Mutating a minibinder against a putative enoyl-CoA hydratase

An asparagine on one of the target's strands marks this site, making hydrogen bonds with two residues of the binder's third helix. The target is putative enoyl-CoA hydratase 1 from Gordonia insulae, and the binder is a three-helix minibinder of 63 residues. All structures and binding outcomes here are computed predictions, not measurements.

Target sequence: MRHYGIVRQEKSLVPPLLVAGRARAAGRISAAEGLWAVSGVRVFEDLDDLVSSVGVVLGPTPWRRIDAQAIAGFASAVAPAQRFTRVVGHEYDLVSPDFLLSLIPGFVAQMRRIRGMRSGVNYGVDRVVYPSVVHVGDRVRARSTLAAVDWTGPASVALVASTDVEVCSDDEATTDGCRVALRGNLLSRIYC

Starting design: DDDDEEEEERFQFLYNAAQQILQQAKARGHPELVEAIKEIIEKIKKSGDVRLAIFFIFSFIFS

Co-folded model of the target and the binder:
Amino acid sequence: MRHYGIVRQEKSLVPPLLVAGRARAAGRISAAEGLWAVSGVRVFEDLDDLVSSVGVVLGPTPWRRIDAQAIAGFASAVAPAQRFTRVVGHEYDLVSPDFLLSLIPGFVAQMRRIRGMRSGVNYGVDRVVYPSVVHVGDRVRARSTLAAVDWTGPASVALVASTDVEVCSDDEATTDGCRVALRGNLLSRIYC
Amino acid sequence: DDDDEEEEERFQFLYNAAQQILQQAKARGHPELVEAIKEIIEKIKKSGDVRLAIFFIFSFIFS
Repeated sequence: MRHYGIVRQEKSLVPPLLVAGRARAAGRISAAEGLWAVSGVRVFEDLDDLVSSVGVVLGPTPWRRIDAQAIAGFASAVAPAQRFTRVVGHEYDLVSPDFLLSLIPGFVAQMRRIRGMRSGVNYGVDRVVYPSVVHVGDRVRARSTLAAVDWTGPASVALVASTDVEVCSDDEATTDGCRVALRGNLLSRIYC
Repeated sequence: DDDDEEEEERFQFLYNAAQQILQQAKARGHPELVEAIKEIIEKIKKSGDVRLAIFFIFSFIFS
């Protein structure tokens, strides 16, 4: 086994995704189902289903609180020496943009499942911006739109997901103070 | 400053991790995946982009 859990590919550096057992994505289209509308997973039956679903909105995911333990785990996974991100004037509570980006695959797993998928590769980022800062203790969630899905082979596609990560302060029980923490196009390839 | 140095060290670490992922994909005999991984590793090398490297590596937590 190599030094890092990422290299093992069998272990996650983020918590395992909790997958809802629904066969169809009806809850993702309708806001009438409270918990299902927030935490439901859209199931695509195959790559044809995925290609024909351009424009579909996925999520939002459940809110996830960012704690110091998750940041420490990230730092150890991506660097030989651990260090919390700090900014002058807000010493050690600021969450790095790189950490936010690392959360995306876990959010994607909460938004969709593709039947028959053998593997997926995060292939690129395009015009990713960070409009709002995130502090330790804040809550984040993701929402994506399938912006493009194009065949790259008989059993593979290139996928563009226009993605927002929202942030809400830990001490706000409502969504009134929520802002966009990350916005951009996230590029992946899916192999079945 | 410290952030710039840490980012460069992080990039080298991540690039090495990406090469390990390539070797594991070769061992599993997934040729389409191997070619895709080679292509993205070249993009990472050319750009020096830590964010691209992180996003790529985190593909393999769930695949």

That asparagine is target Asn122. The binder's third helix spans the target's strands and neighboring helices, while its first helix lies by target Val78 and its second by target Tyr123 and Tyr191. Each candidate is made by mutating the best design so far.

The Phe13Ala+Arg51Ser candidate, set against the starting design, is predicted to be a weaker binder. Binder Phe13 rests against target Ala77 through Pro80, whereas alanine only grazes Val78 and Ala79. Position 51 makes little contact before or after. Lost nonpolar contact may contribute, but the pose also moves and neither mutation is tested alone. Both are dropped.

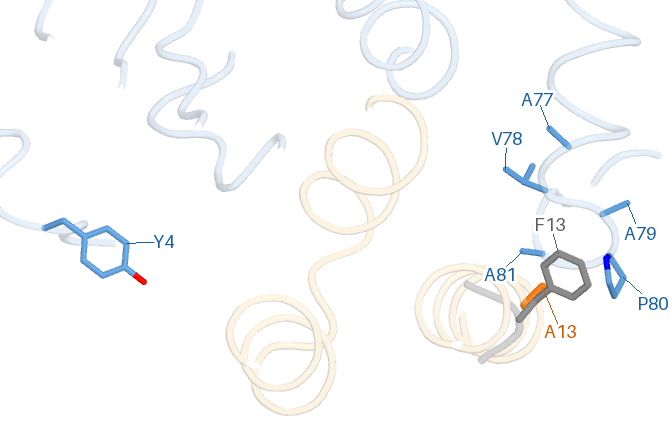
Phe13Ala beside target Ala77 through Pro80, with the old side chain gray, the new one orange and target residues blue. The close-ups each come from a single predicted structure, whose polar contacts are dashed; the text follows the consensus of the predictions, so the two can differ.

Arg10Val+Ala17Tyr+Glu39Gly is predicted to render the binder far less potent at binding the target. No reliable pose emerges. Valine cannot keep the salt bridge from binder Arg10 to target Asp98, and glycine removes the side chain that reaches target Tyr123 and Arg189. Glycine may also loosen the second helix, while tyrosine adds bulk where there was no steady contact.

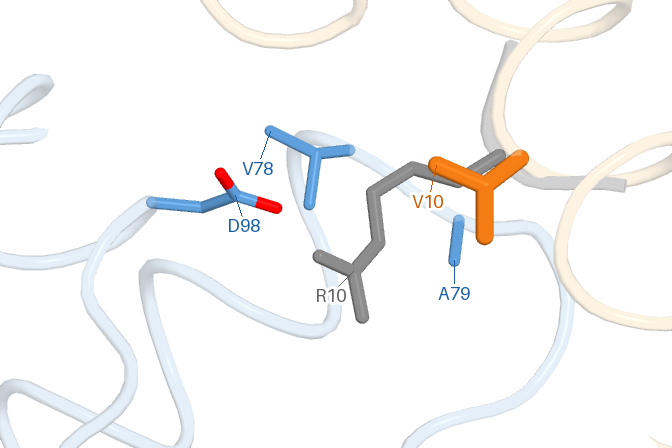
Arg10Val near target Val78, Ala79 and Asp98, with the candidate laid onto the earlier design's pose.

Against the target, the Leu52Gln+Ser59Gly form is predicted to perform better than the best design so far. In the third helix, Leu52 lies against target Gly124, while glutamine contacts target Val125 and hydrogen bonds to its backbone. Gly59 gives up serine's hydrogen bonds to target Asn122, and the binder resettles. The new bond or the room left by glycine could account for the gain. Both mutations are carried forward.

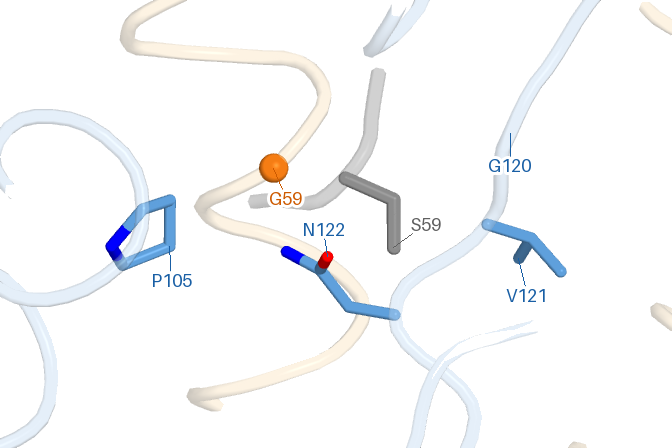
Ser59Gly beside target Pro105, Val121 and Asn122.

The complex with the Arg10Lys+Leu33Val+Phe55Trp candidate is modelled as tighter than that of the best design so far. Lys10 preserves the salt bridge to target Asp98, and position 33 moves from target Val121 to Tyr191. Trp55 keeps phenylalanine's contacts with target Asn122, Gly124, Val125 and Leu186, adds Ile104 and Pro105, and hydrogen bonds to the backbone of Gly124 and Leu187. A larger ring with an NH donor plausibly suits this mix of nonpolar side chains and backbone, though its effect is not isolated. All three mutations are kept.

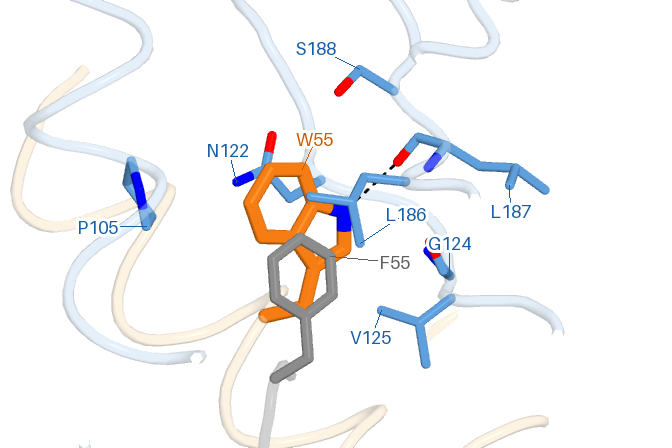
Phe55Trp among target Pro105, Asn122, Gly124, Val125, Leu186 and Leu187.

With Phe56Trp+Phe58Val, the predicted association with the target deteriorates sharply. Either ring at position 56 contacts target Val121. Binder Phe58 lies against target Phe74, Val78 and Ser102, but valine reaches only Ser102 and Pro105. Leaving that hydrophobic patch uncovered is a likely cost, although the larger Trp56 may also disturb the fit.

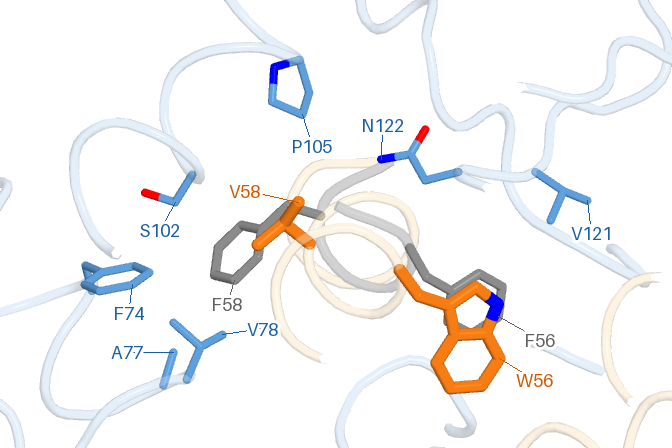
Phe58Val and Phe56Trp with target Phe74, Val78, Ser102, Pro105 and Val121.

Gln20Met+Ile40Trp is, by prediction, probably a much worse binder. Met20 brushes target Pro15, where glutamine had no steady partner. Trp40 keeps isoleucine's contact with target Tyr123 and adds Gly124, but the pose changes and binder Lys43 loses its hydrogen bond to the Tyr123 backbone. The ring may be too bulky for the space between helix and strand.

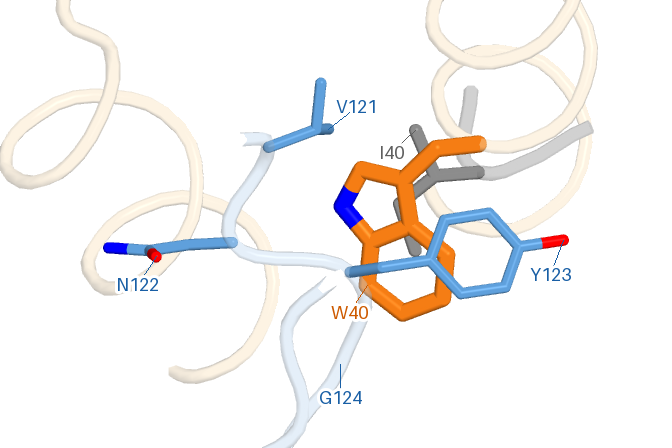
Ile40Trp beside target Val121 through Gly124.

The Arg51Trp+Ile57Ser+Phe62Tyr candidate, set against the best design so far, is a weaker binder in the prediction. Trp51 trades arginine's hydrogen bond to the backbone of target Val128 for one to Asp98. Tyr62 leaves phenylalanine's target partners, including Pro105 and Gly106, and the second helix loses its hydrogen bonds to target Tyr123. Position 57 has no steady target contact, though serine could weaken the binder's own fold. Any of the three may be responsible.

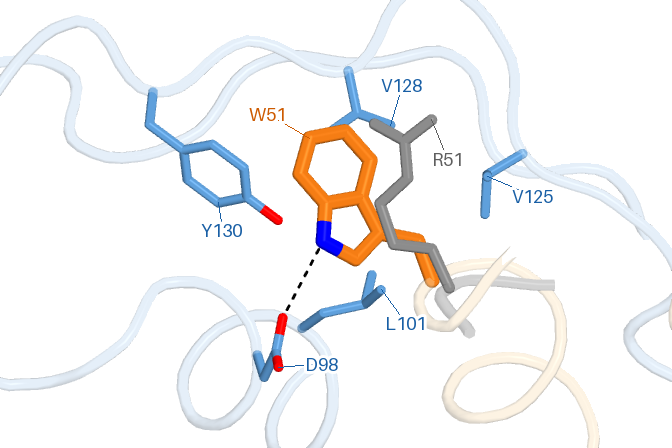
Arg51Trp near target Asp98, Leu101, Val128 and Tyr130.

Glu6Ala+Glu9Asp leaves the binder neither more nor less potent in predicted binding. Asp9 loses glutamate's salt bridge to target Arg83, while position 6 goes from skimming target Arg83 and Arg86 to contacting Phe84. The bridge may be worth little, or the changes may cancel. Neither is kept.

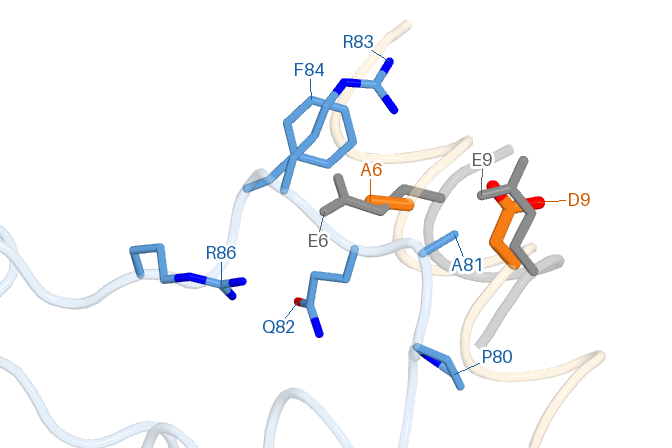
Glu6Ala and Glu9Asp near target Arg83, Phe84 and Arg86.

Against the target, the Phe13Asn+His30Gln+Val33Leu form is expected to perform on a par with the best design so far. Asn13 covers less of the target than phenylalanine but hydrogen bonds to the backbone of Val78, a possible compensation that alanine could not offer. Gln30 touches target Arg118 without histidine's hydrogen bond, and Leu33 adds target Ser119 and Val121 to its Tyr191 contact. The candidate is set aside.

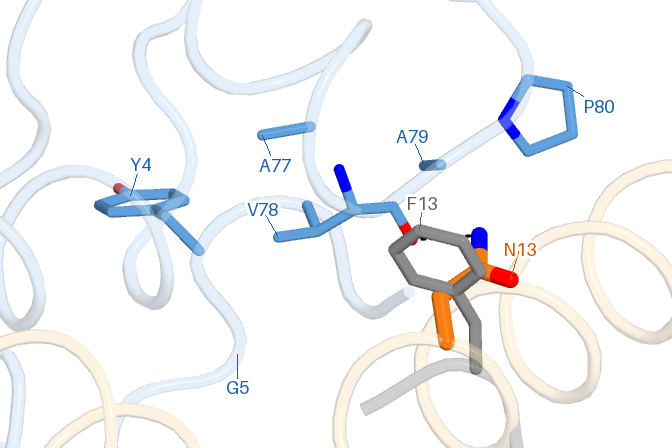
Phe13Asn beside target Ala77, Val78, Ala79 and Pro80.

The complex with the Gln24Asp+Phe62Gln candidate is computed to be about as tight as that of the best design so far. Neither residue at position 24 holds a target contact. Gln62 moves to target Ser119, giving up phenylalanine's contacts with Leu18, Arg22, Pro105 and Gly106. This ring near the chain's end appears replaceable despite its many neighbors. The design stays unchanged.

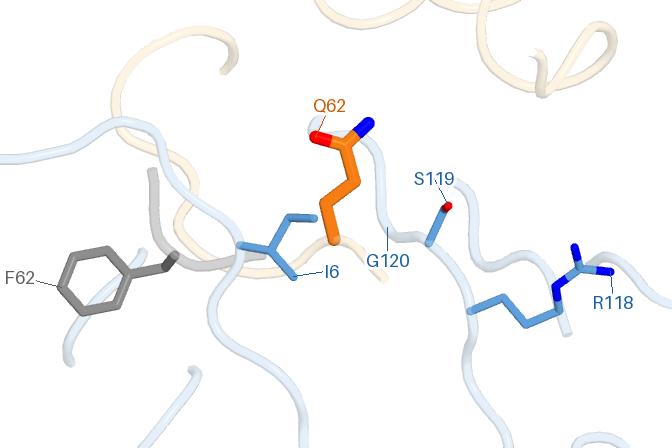
Phe62Gln near target Arg118, Ser119 and Gly120, with the old binder laid onto the new pose.

With Gln20Asn+Glu39Leu+Phe58Pro, the modelled association seems to deteriorate greatly. The binder can no longer be placed with confidence. Proline removes the ring that meets target Phe74 and Val78 and, lacking a backbone NH, probably distorts the third helix. Leu39 cannot make glutamate's hydrogen bond to target Tyr123, while Gln20 has no steady contact to lose.

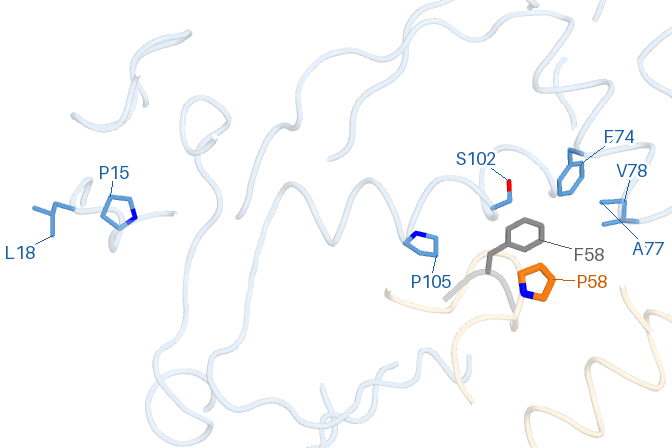
Phe58Pro with target Phe74, Val78, Ser102 and Pro105.

Lys10Met+Glu32Val+Phe58Thr comes out of the prediction as probably a worse binder. Met10 exchanges the salt bridge to target Asp98 for contact with Val78 and Ala79, and position 32 stays against target Tyr191. Thr58 retains only target Ser102. Every replacement of binder Phe58 so far accompanies a loss, which suggests the ring matters, although it never changes alone.

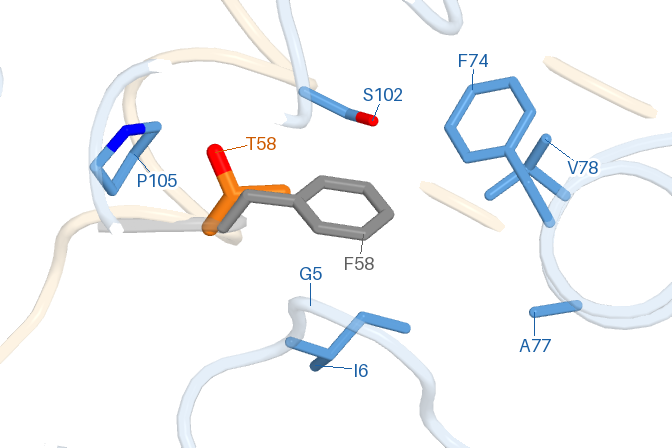
Phe58Thr with target Phe74, Val78 and Ser102.

The Ala36Asp+Ile40Thr candidate, set against the best design so far, is predicted to be a stronger binder. Ala36 hardly reaches the target, whereas aspartate contacts target Val121, forms a salt bridge with Arg189 and hydrogen bonds to Tyr191. Thr40 stays against target Tyr123, although binder Glu39 and Lys43 lose their hydrogen bonds to it. A carboxylate paired with both a positive charge and a tyrosine is a plausible source of the gain, but the smaller threonine may help too. Both mutations are carried forward.

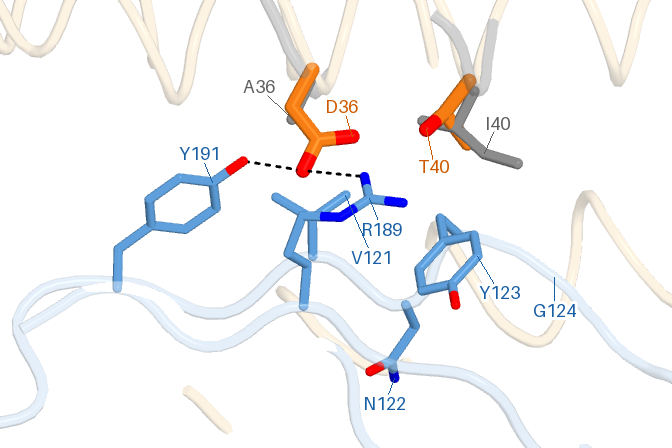
Ala36Asp and Ile40Thr beside target Val121, Tyr123, Arg189 and Tyr191.

Val33Ala+Ile54Glu is expected to render the binder far less potent at binding the target. The complex has no dependable arrangement. Binder Ile54 sits against target Asp98, Leu101 and Ser102, so glutamate would probably bury a negative charge beside another. Alanine also trims the side chain that meets target Ser119 and Tyr191.

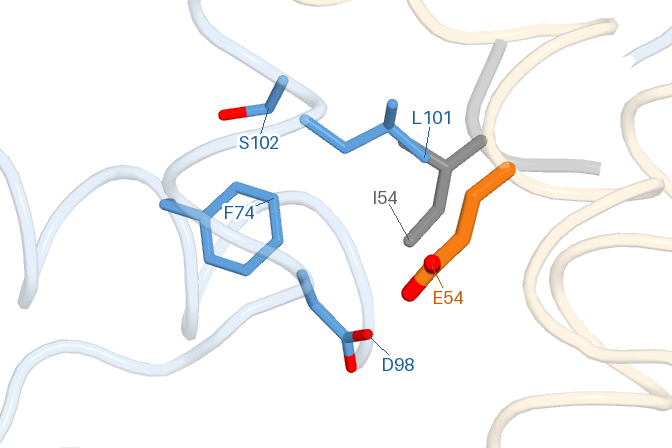
Ile54Glu with target Phe74, Asp98, Leu101 and Ser102.

Against the target, the Glu9Ala+Gln12Glu+Gln52Leu form is predicted to perform about as well as the best design so far. Positions 9 and 12 have no steady target partners either way. Gln52 by now only grazes target Val125, and leucine returns to Gly124. Glutamine therefore seems dispensable in this setting, whatever it contributed earlier. These mutations are not adopted.

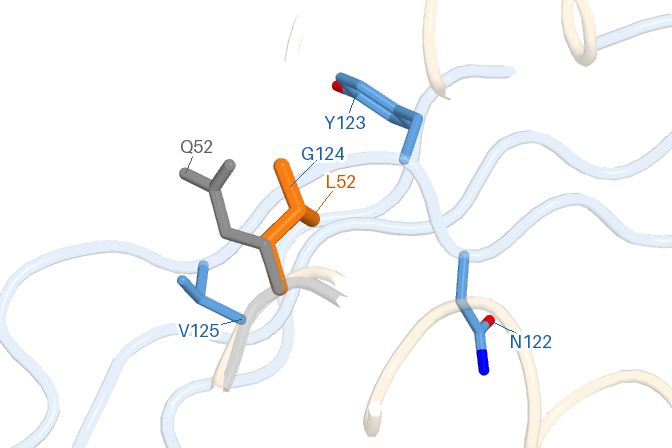
Gln52Leu near target Gly124 and Val125, with the old binder laid onto the new pose.

The complex with the Glu32Asp+Ile61Leu candidate is modelled as roughly as tight as that of the best design so far. Asp32 keeps the contact with target Tyr191 and adds a salt bridge to Arg118. Leu61 just reaches target Ile6 and Arg8, where isoleucine had no steady contact. The contacts do not explain why the added bridge brings no gain, and neither mutation is kept.

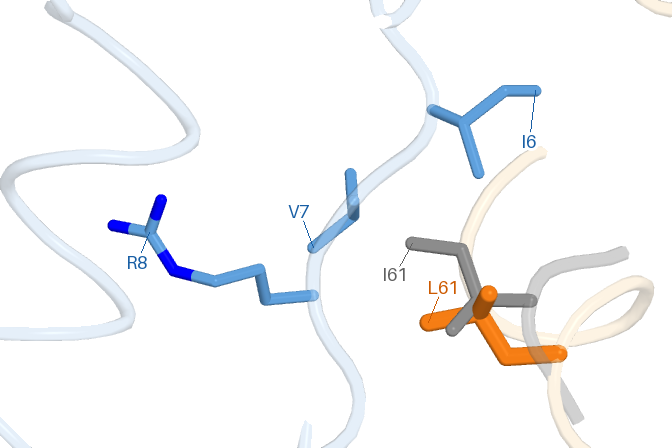
Ile61Leu near target Ile6, Val7 and Arg8.

The best design overall carries Arg10Lys+Leu33Val+Ala36Asp+Ile40Thr+Leu52Gln+Phe55Trp+Ser59Gly. It is predicted to bind far better than the starting design, and its interface is modelled with confidence.

Final design: DDDDEEEEEKFQFLYNAAQQILQQAKARGHPEVVEDIKETIEKIKKSGDVRQAIWFIFGFIFS

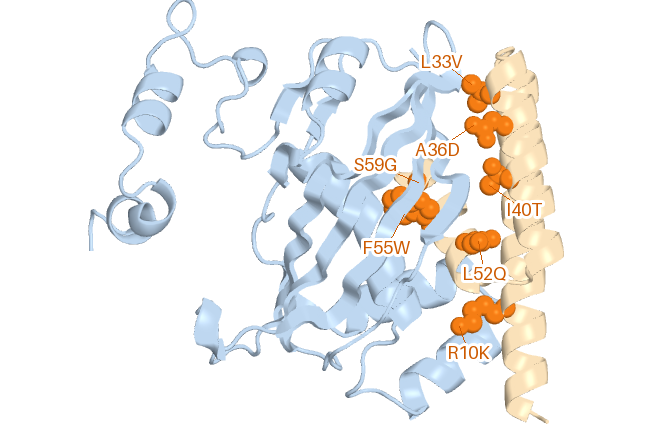
The whole final complex, with the target pale blue, the binder pale orange and side chains that differ from the start as orange spheres.

For this target, the predictions favor a largely hydrophobic face on the binder's third helix, though each preference is inferred from mutations made in groups. Tryptophan at 55 combines packing near target Ile104 and Leu186 with hydrogen bonds to strand backbone. Phenylalanine at 58 covers target Phe74 and Val78, and an uncharged isoleucine at 54 lies against target Asp98 and Leu101. Around this core, they favor a positive side chain at 10 for target Asp98, aspartate at 36 for target Arg189 and Tyr191, a modest side chain at 40 against target Tyr123, and possibly arginine at 51. Binder positions 6, 9, 32, 52 and 62 appear more forgiving. The predictions argue against removing the ring at 58, placing a negative charge at 54, crowding position 40, or putting proline in the third helix.